Side-chain replacements in a minibinder against a Stutzerimonas peptidase inhibitor I78 family protein

A loop leucine, approached by two binder helices at once, is the most distinctive residue of this site on the peptidase inhibitor I78 family protein from Stutzerimonas. A tyrosine shares its loop, and a tryptophan lies on a nearby strand. All structures and outcomes here are computed, not measured, with each effect drawn from a comparison of predicted interfaces.

Target sequence: MLIATCLLAGCSSPSPKTGTEAAASQPRPESCDTAPVQKLVGTPGSVELREQARERAGAQRARLIGPDDMVTLDYDSQRLNLWMDASGVVQRVNCG

Starting sequence of the 64-residue minibinder: QYPERDIREFLRHAARNREYQRQFRRFQDYVRRAGFSSERDLRRAYRDFMENMALVFLYYKARQ

Predicted complex (target, then binder):
Amino acid sequence: MLIATCLLAGCSSPSPKTGTEAAASQPRPESCDTAPVQKLVGTPGSVELREQARERAGAQRARLIGPDDMVTLDYDSQRLNLWMDASGVVQRVNCG
Amino acid sequence: QYPERDIREFLRHAARNREYQRQFRRFQDYVRRAGFSSERDLRRAYRDFMENMALVFLYYKARQ
Repeated sequence: MLIATCLLAGCSSPSPKTGTEAAASQPRPESCDTAPVQKLVGTPGSVELREQARERAGAQRARLIGPDDMVTLDYDSQRLNLWMDASGVVQRVNCG
Repeated sequence: QYPERDIREFLRHAARNREYQRQFRRFQDYVRRAGFSSERDLRRAYRDFMENMALVFLYYKARQ
């Protein structure tokens, strides 16, 4: 009975190194950079400032953190944090 | 900002805190999967991680 119809058409394994792929050279470390955001320190936080800072940092996410907010101990290399003081002024920025 | 004393306190805390150690292991896995090709980029990633953890620690400490 020859029914070995390979319905599990597996992957055509491209095990032959398809050459160099730029994926390994993707600028992952530069996906969040605080250098272009430092000039925004001292500015009152706002949704608009958060979005502007996110774009300048090259980050995928951003958040405003007030002095009484709950902050979990997690690290996200693509998230910009804008730490505000009690007056709502941004005092620090970091990627994480 | 809390210069030397607070930074030493953070480092001592992190060395003994299991949640920080867990986060550090997760970060190391991320670094391996991201495939950093430059030592400079790798050092920056570790600096960013440590800064984030220190800021979280100091943030809660300032509430005291």

In the starting model, binder helix 3 runs along the target loop from Gly66 to Tyr75 and reaches the strand residues Trp83, Arg92 and Asn94. Binder helix 2 also meets target Leu73 and Tyr75. Each mutant is made from the running best, initially the starting design, and compared with it.

The first mutant has histidine in place of Tyr59, on helix 3, and is predicted to bind better. The tyrosine lies against target Ile65, Val71 and Trp83 and hydrogen-bonds to the backbone of Gly66, Pro67 and Asp69. Histidine keeps the contacts with Pro67, Val71 and Trp83 and the bond to Asp69, and the binder shifts on the target. The smaller ring touches less, so it may help by letting the helix settle more comfortably. His59 is carried forward.

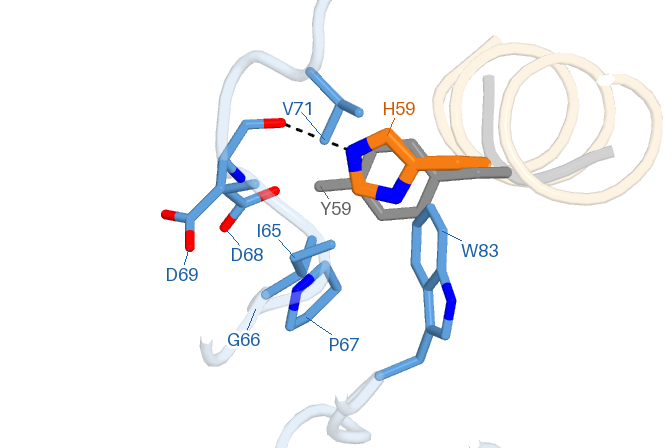
Histidine (orange) in place of binder Tyr59 (gray), with target residues in blue, including Pro67, Asp69, Val71 and Trp83. The close-ups each come from a single predicted structure, whose polar contacts are dashed; only those that persist from model to model count as bonds in the text.

With histidine in place of Asn17 and methionine in place of Val56, the design is predicted to bind far worse. Position 17, in a binder loop, goes from grazing target Leu73 to having no lasting contact. On helix 3, Val56 rests against Leu73, while methionine also reaches target Trp83. Elsewhere, binder Arg44 loses its bonds to target Cys32 and Asp33, and binder Met53 leaves target Tyr75. The longer side chain may crowd the center of the interface, but this mutant cannot separate the two replacements. Neither is kept.

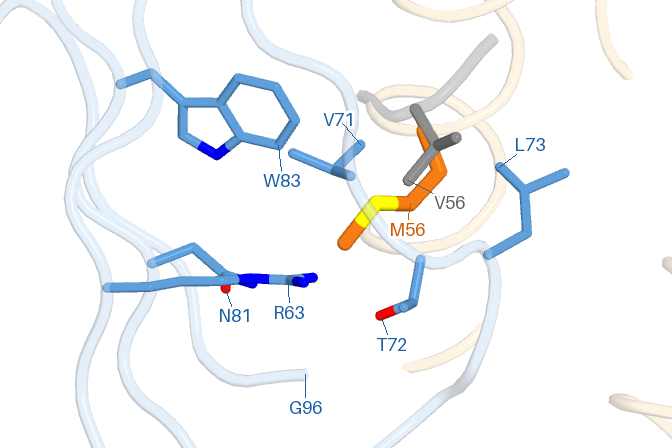
Methionine in place of binder Val56, with target Val71, Thr72, Leu73 and Trp83.

Arginine in place of Tyr60, on helix 3, gives a mutant that is predicted to bind better. Both residues hydrogen-bond to the backbone of target Val71, although only the tyrosine also packs against it. The binder moves again, and its Arg63 gains a bond to the backbone of target Asp68 and a contact with Met70, while binder Tyr30 leaves target Ser77. A flexible donor may preserve the Val71 bond while giving the end of the helix more freedom. This mutant becomes the running best.

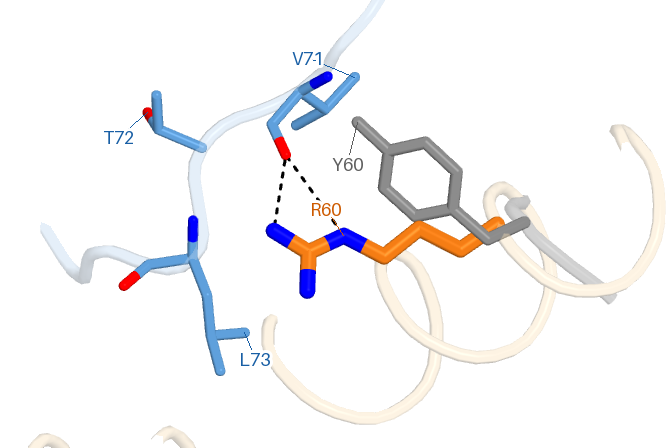
Arginine in place of binder Tyr60, with the old binder laid onto the new pose beside target Val71, Thr72 and Leu73.

The next mutant combines glutamate in place of Ala34, asparagine in place of Asp48, tyrosine in place of Asn52 and glutamine in place of the binder's Arg63, and it is predicted to bind better. Contacts change most at position 52 on helix 3. Asparagine there hydrogen-bonds to target Asn81, Asn94 and the Asp74 backbone. Tyrosine bonds instead to target Arg63 and the Thr72 backbone, keeps the contacts with Tyr75 and Gly96, and adds Val71, Leu73 and Trp83. A large ring with a polar tip seems well matched to this partly nonpolar surface.

In the same mutant, binder Glu34 on helix 2 meets target Pro29, Asn48 remains at the margin, and Gln63 bonds to the target backbone at Pro67 and Asp69 instead of Asp68. Binder Gln23 and Arg26 also gain a hydrogen bond and a salt bridge, respectively, to target Asp74. No single replacement can be credited, and all four are carried forward.

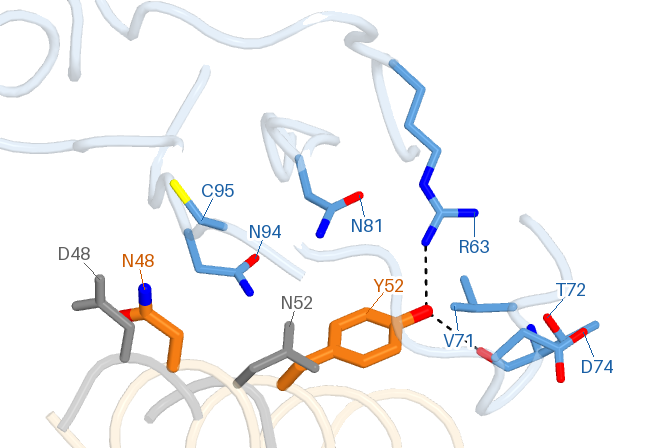
Tyrosine in place of binder Asn52 and asparagine in place of Asp48, with target Arg63, Thr72, Asp74, Asn81, Asn94 and Cys95.

A mutant with glutamate in place of Gln23, on helix 2, is predicted to bind about as well as the running best. Either side chain lies against target Leu73, but the glutamine's hydrogen bond to target Asp74 gives way to a close approach of two negative charges. The lack of a clear penalty suggests that the packing matters more here than the polar tip. The running best is unchanged.

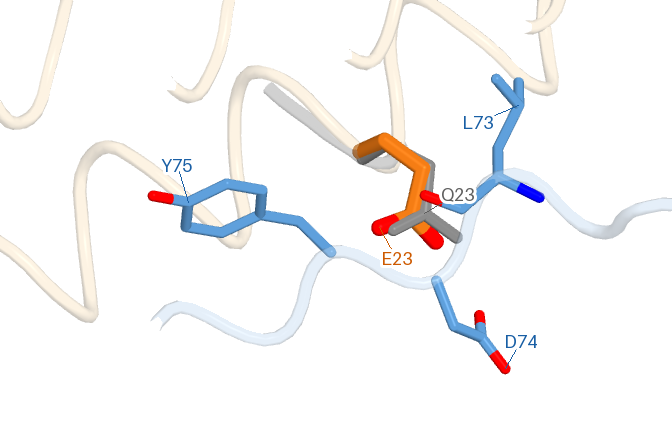
Glutamate in place of binder Gln23, with target Leu73, Asp74 and Tyr75.

When helix 3 carries glutamate in place of Arg43 and methionine in place of Val56, the design is predicted to bind far worse. Position 43 makes no consistent target contact in either form. Methionine spreads beyond the valine's partner, target Leu73, to Val71, Thr72 and Trp83, and binder Tyr52 loses touch with Val71. Met56 is common to two large predicted losses and is the likely cause, although neither mutant isolates it. Its added contacts may reflect too much bulk for the space. Both replacements are dropped.

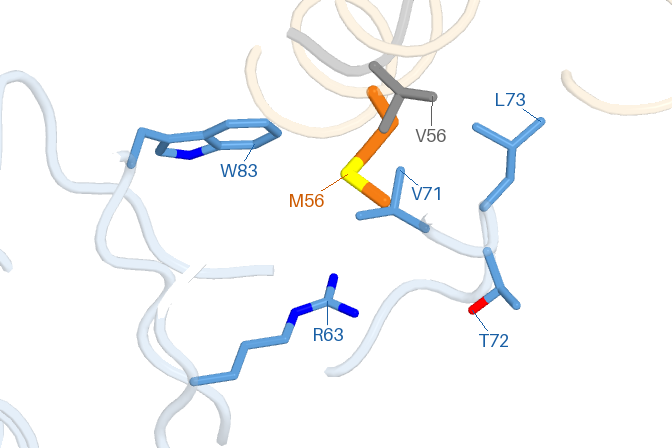
Methionine in place of binder Val56, beside target Arg63, Val71, Thr72, Leu73 and Trp83.

Phenylalanine in place of Met53, also on helix 3, yields a design that is predicted to bind far worse. Both side chains touch target Leu73, but with the ring present binder Tyr20 loses that leucine, and the hydrogen bonds from binder Gln23 to target Asp74 and from binder Tyr2 to target Arg92 disappear. A rigid ring probably cannot fit around Leu73 as methionine does without displacing its neighbors. Met53 stays.

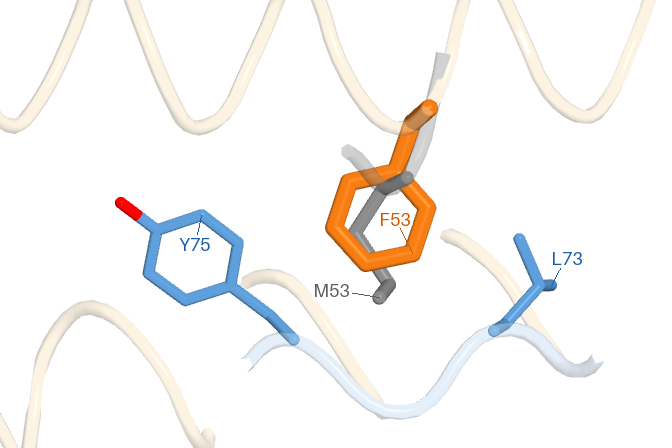
Phenylalanine in place of binder Met53, with target Leu73 and Tyr75.

With isoleucine in place of Glu39, early in helix 3, predicted binding is essentially unchanged. Neither residue holds a contact with the target, which may be why exchanging a charge for a nonpolar group matters so little. The replacement is not adopted.

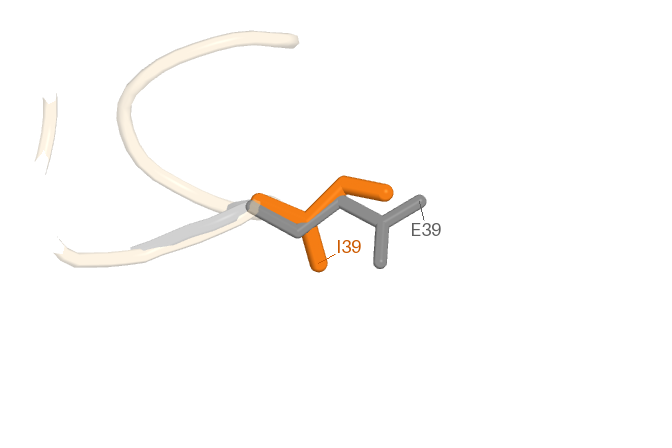
Isoleucine in place of binder Glu39, with the old binder laid onto the new pose and no target residue near enough to draw.

Glutamate in place of Gln23, now with arginine in place of Asp29, gives a mutant predicted to bind about equally well. Glu23 again touches target Leu73 and sits near the like charge of Asp74, while position 29, on the same helix, engages the target with neither side chain. The added positive charge thus has no evident partner across the interface. Neither replacement is retained.

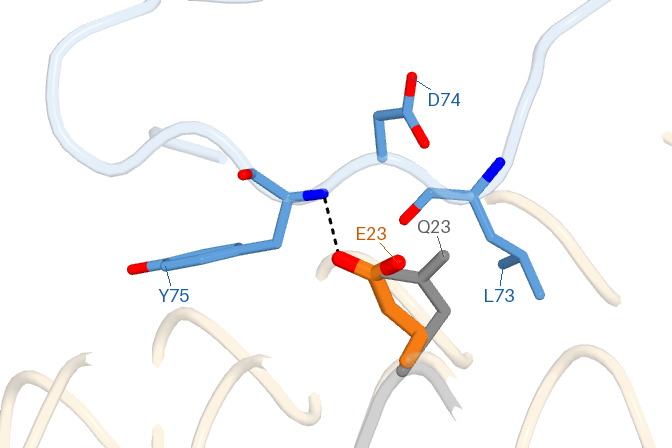
Glutamate in place of binder Gln23, next to target Leu73, Asp74 and Tyr75.

The mutant with phenylalanine in place of Glu34, on helix 2, is predicted to bind much as the running best does. The glutamate lies against target Pro29, whereas the ring meets target Ala23. Binder Tyr30 takes up Pro29 and gives up its hydrogen bond to target Ser77. This edge of the interface appears able to trade contacts at little cost, and Glu34 remains.

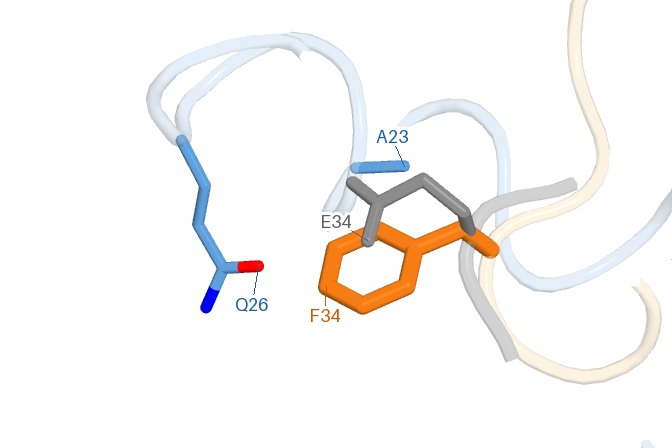
Phenylalanine in place of binder Glu34, with the old binder laid onto the new pose near target Ala23 and Gln26.

Tyrosine in place of Arg26, on helix 2, leaves predicted binding about the same. The arginine's salt bridge to target Asp74 is lost, and the tyrosine finds no lasting partner. Salt bridges open to water often contribute little, which could apply here, or a new bond from binder Arg44 to the backbone of target Cys32 may compensate. The running best keeps Arg26.

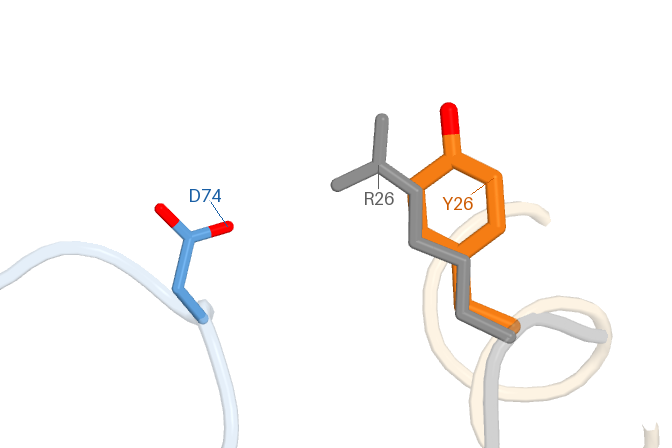
Tyrosine in place of binder Arg26, with target Asp74.

Given histidine in place of Tyr52, the design is predicted to bind worse. Histidine returns to the pattern of the original asparagine, bonding to target Asn81, Asn94 and the Asp74 backbone and touching Tyr75 and Gly96. It lacks the tyrosine's packing against target Val71, Leu73 and Trp83 and its bonds to Arg63 and Thr72. This single replacement supports the inference that the tyrosine's reach and nonpolar surface are worth more than the alternative hydrogen bonds. Tyr52 is retained.

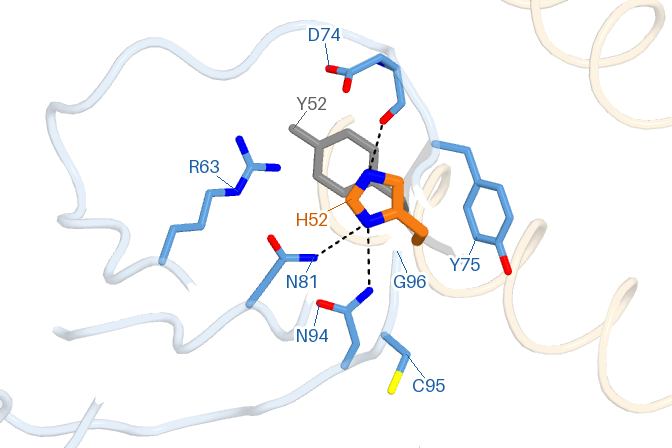
Histidine in place of binder Tyr52, with target Arg63, Asp74, Tyr75, Asn81, Asn94 and Gly96.

Glutamine in place of Asn48, on helix 3, makes no clear difference to predicted binding. The asparagine only brushes target Cys32, Tyr75 and Cys95, while glutamine, one methylene longer, hydrogen-bonds to the Cys32 backbone. The benefit may be offset by the cost of ordering a longer side chain, or by binder Glu34 leaving target Pro29. Asn48 stays.

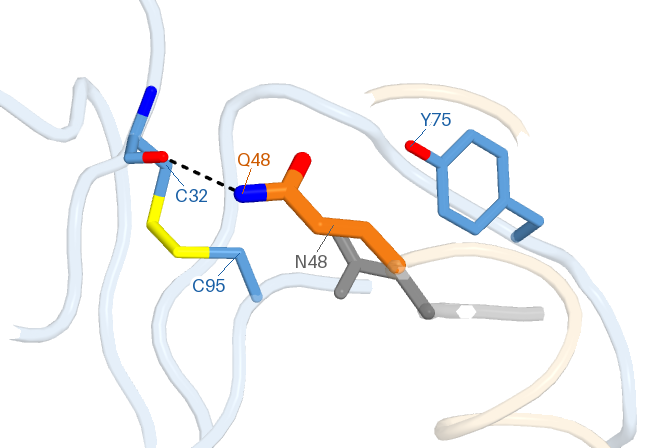
Glutamine in place of binder Asn48, with target Cys32, Tyr75 and Cys95.

A mutant pairing phenylalanine in place of Arg26 with proline in place of Arg60 is predicted to bind far worse. Phe26 gives up the salt bridge to target Asp74, and Pro60 loses the bond to the backbone of target Val71 and only skims Pro67. Binder Tyr2 and Tyr20 also part from target Arg92 and Leu73, respectively. Since tyrosine is tolerated at position 26, suspicion falls on the proline, which cannot donate a hydrogen bond and tends to break helices, though it is not tested alone. Both replacements are discarded.

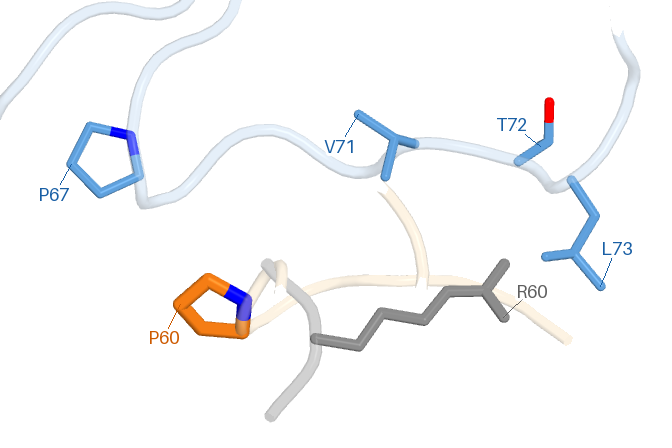
Proline in place of binder Arg60, with target Pro67, Val71, Thr72 and Leu73.

With glutamate in place of Gln23 and leucine in place of Ala54, the design is predicted to bind better. Glu23 behaves as before, touching target Leu73 near the negative charge of Asp74. Because it is neutral alone on this same background, the gain points to Leu54 on helix 3, by itself or together with Glu23. The contacts do not explain it, as position 54 has no stable target partner, and the new contact between binder Phe36 and target Pro29 also appears in mutants that do not improve. Leucine might steady the binder's own fold. Both replacements enter the running best.

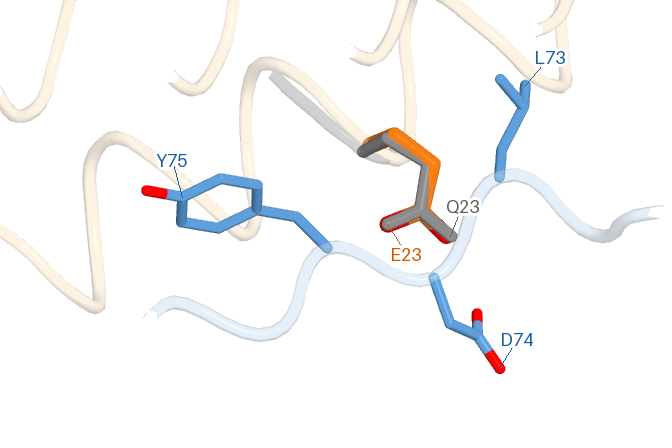
Glutamate in place of binder Gln23, shown with target Leu73, Asp74 and Tyr75.

Leucine in place of Phe27, on helix 2, produces a mutant that is predicted to bind worse. Leucine still touches target Tyr75, and binder Glu23 gains a bond to that residue's backbone. However, binder Tyr30 loses its bond to target Ser77, and binder Glu34 and Phe36 both leave target Pro29. The broader aromatic ring may be what positions this end of the helix. Phe27 is kept.

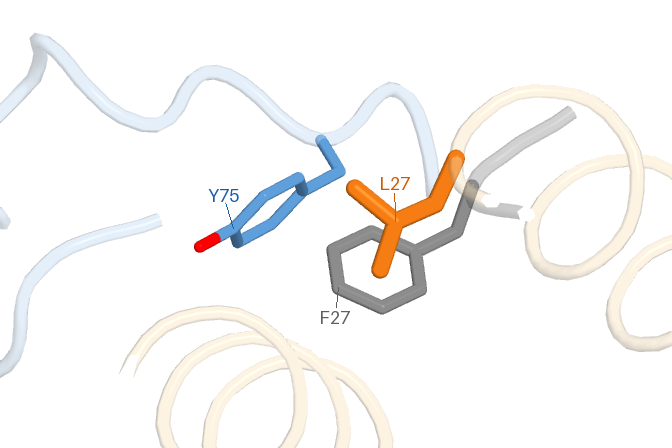
Leucine in place of binder Phe27, with target Tyr75.

The best design overall is therefore the mutant that adds Glu23 and Leu54 to the earlier Glu34, Asn48, Tyr52, His59, Arg60 and Gln63. It is predicted to bind far better than the starting design, and its interface is modelled with confidence.

Final sequence: QYPERDIREFLRHAARNREYQREFRRFQDYVRREGFSSERDLRRAYRNFMEYMLLVFLHRKAQQ

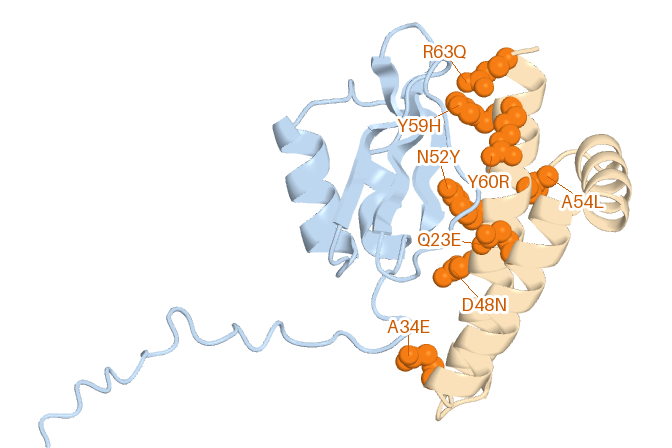
The whole final complex, with the target in pale blue, the binder in pale orange and the side chains that differ from the start as orange spheres.

Against this target, the predictions favor a binder that fits closely around Leu73 and Tyr75, covers Trp83 and hydrogen-bonds to the loop backbone between Pro67 and Thr72. Binder helix 3 carries most of this interface. It does best with tyrosine at position 52, combining broad packing with a bond to target Arg63, a compact polar ring at 59 and a flexible hydrogen-bond donor at 60. Around target Leu73, the preferred binder residues are pliable methionine at 53 and small, nonpolar valine at 56, while helix 2 supplies an aromatic ring at 27 for target Tyr75. Leucine at binder position 54 is favored alongside Glu23, although it does not engage the target.

Binder positions 23, 26, 29, 34, 39 and 48 tolerate the replacements tried on them, and making or breaking a polar contact at the rim changes predicted binding little. The predictions argue against phenylalanine at 53, histidine at 52 and leucine at 27, and probably against methionine at 56 and proline at 60. Near the center of this site, a side chain that fits the available space appears to count for more than one that touches more of the target.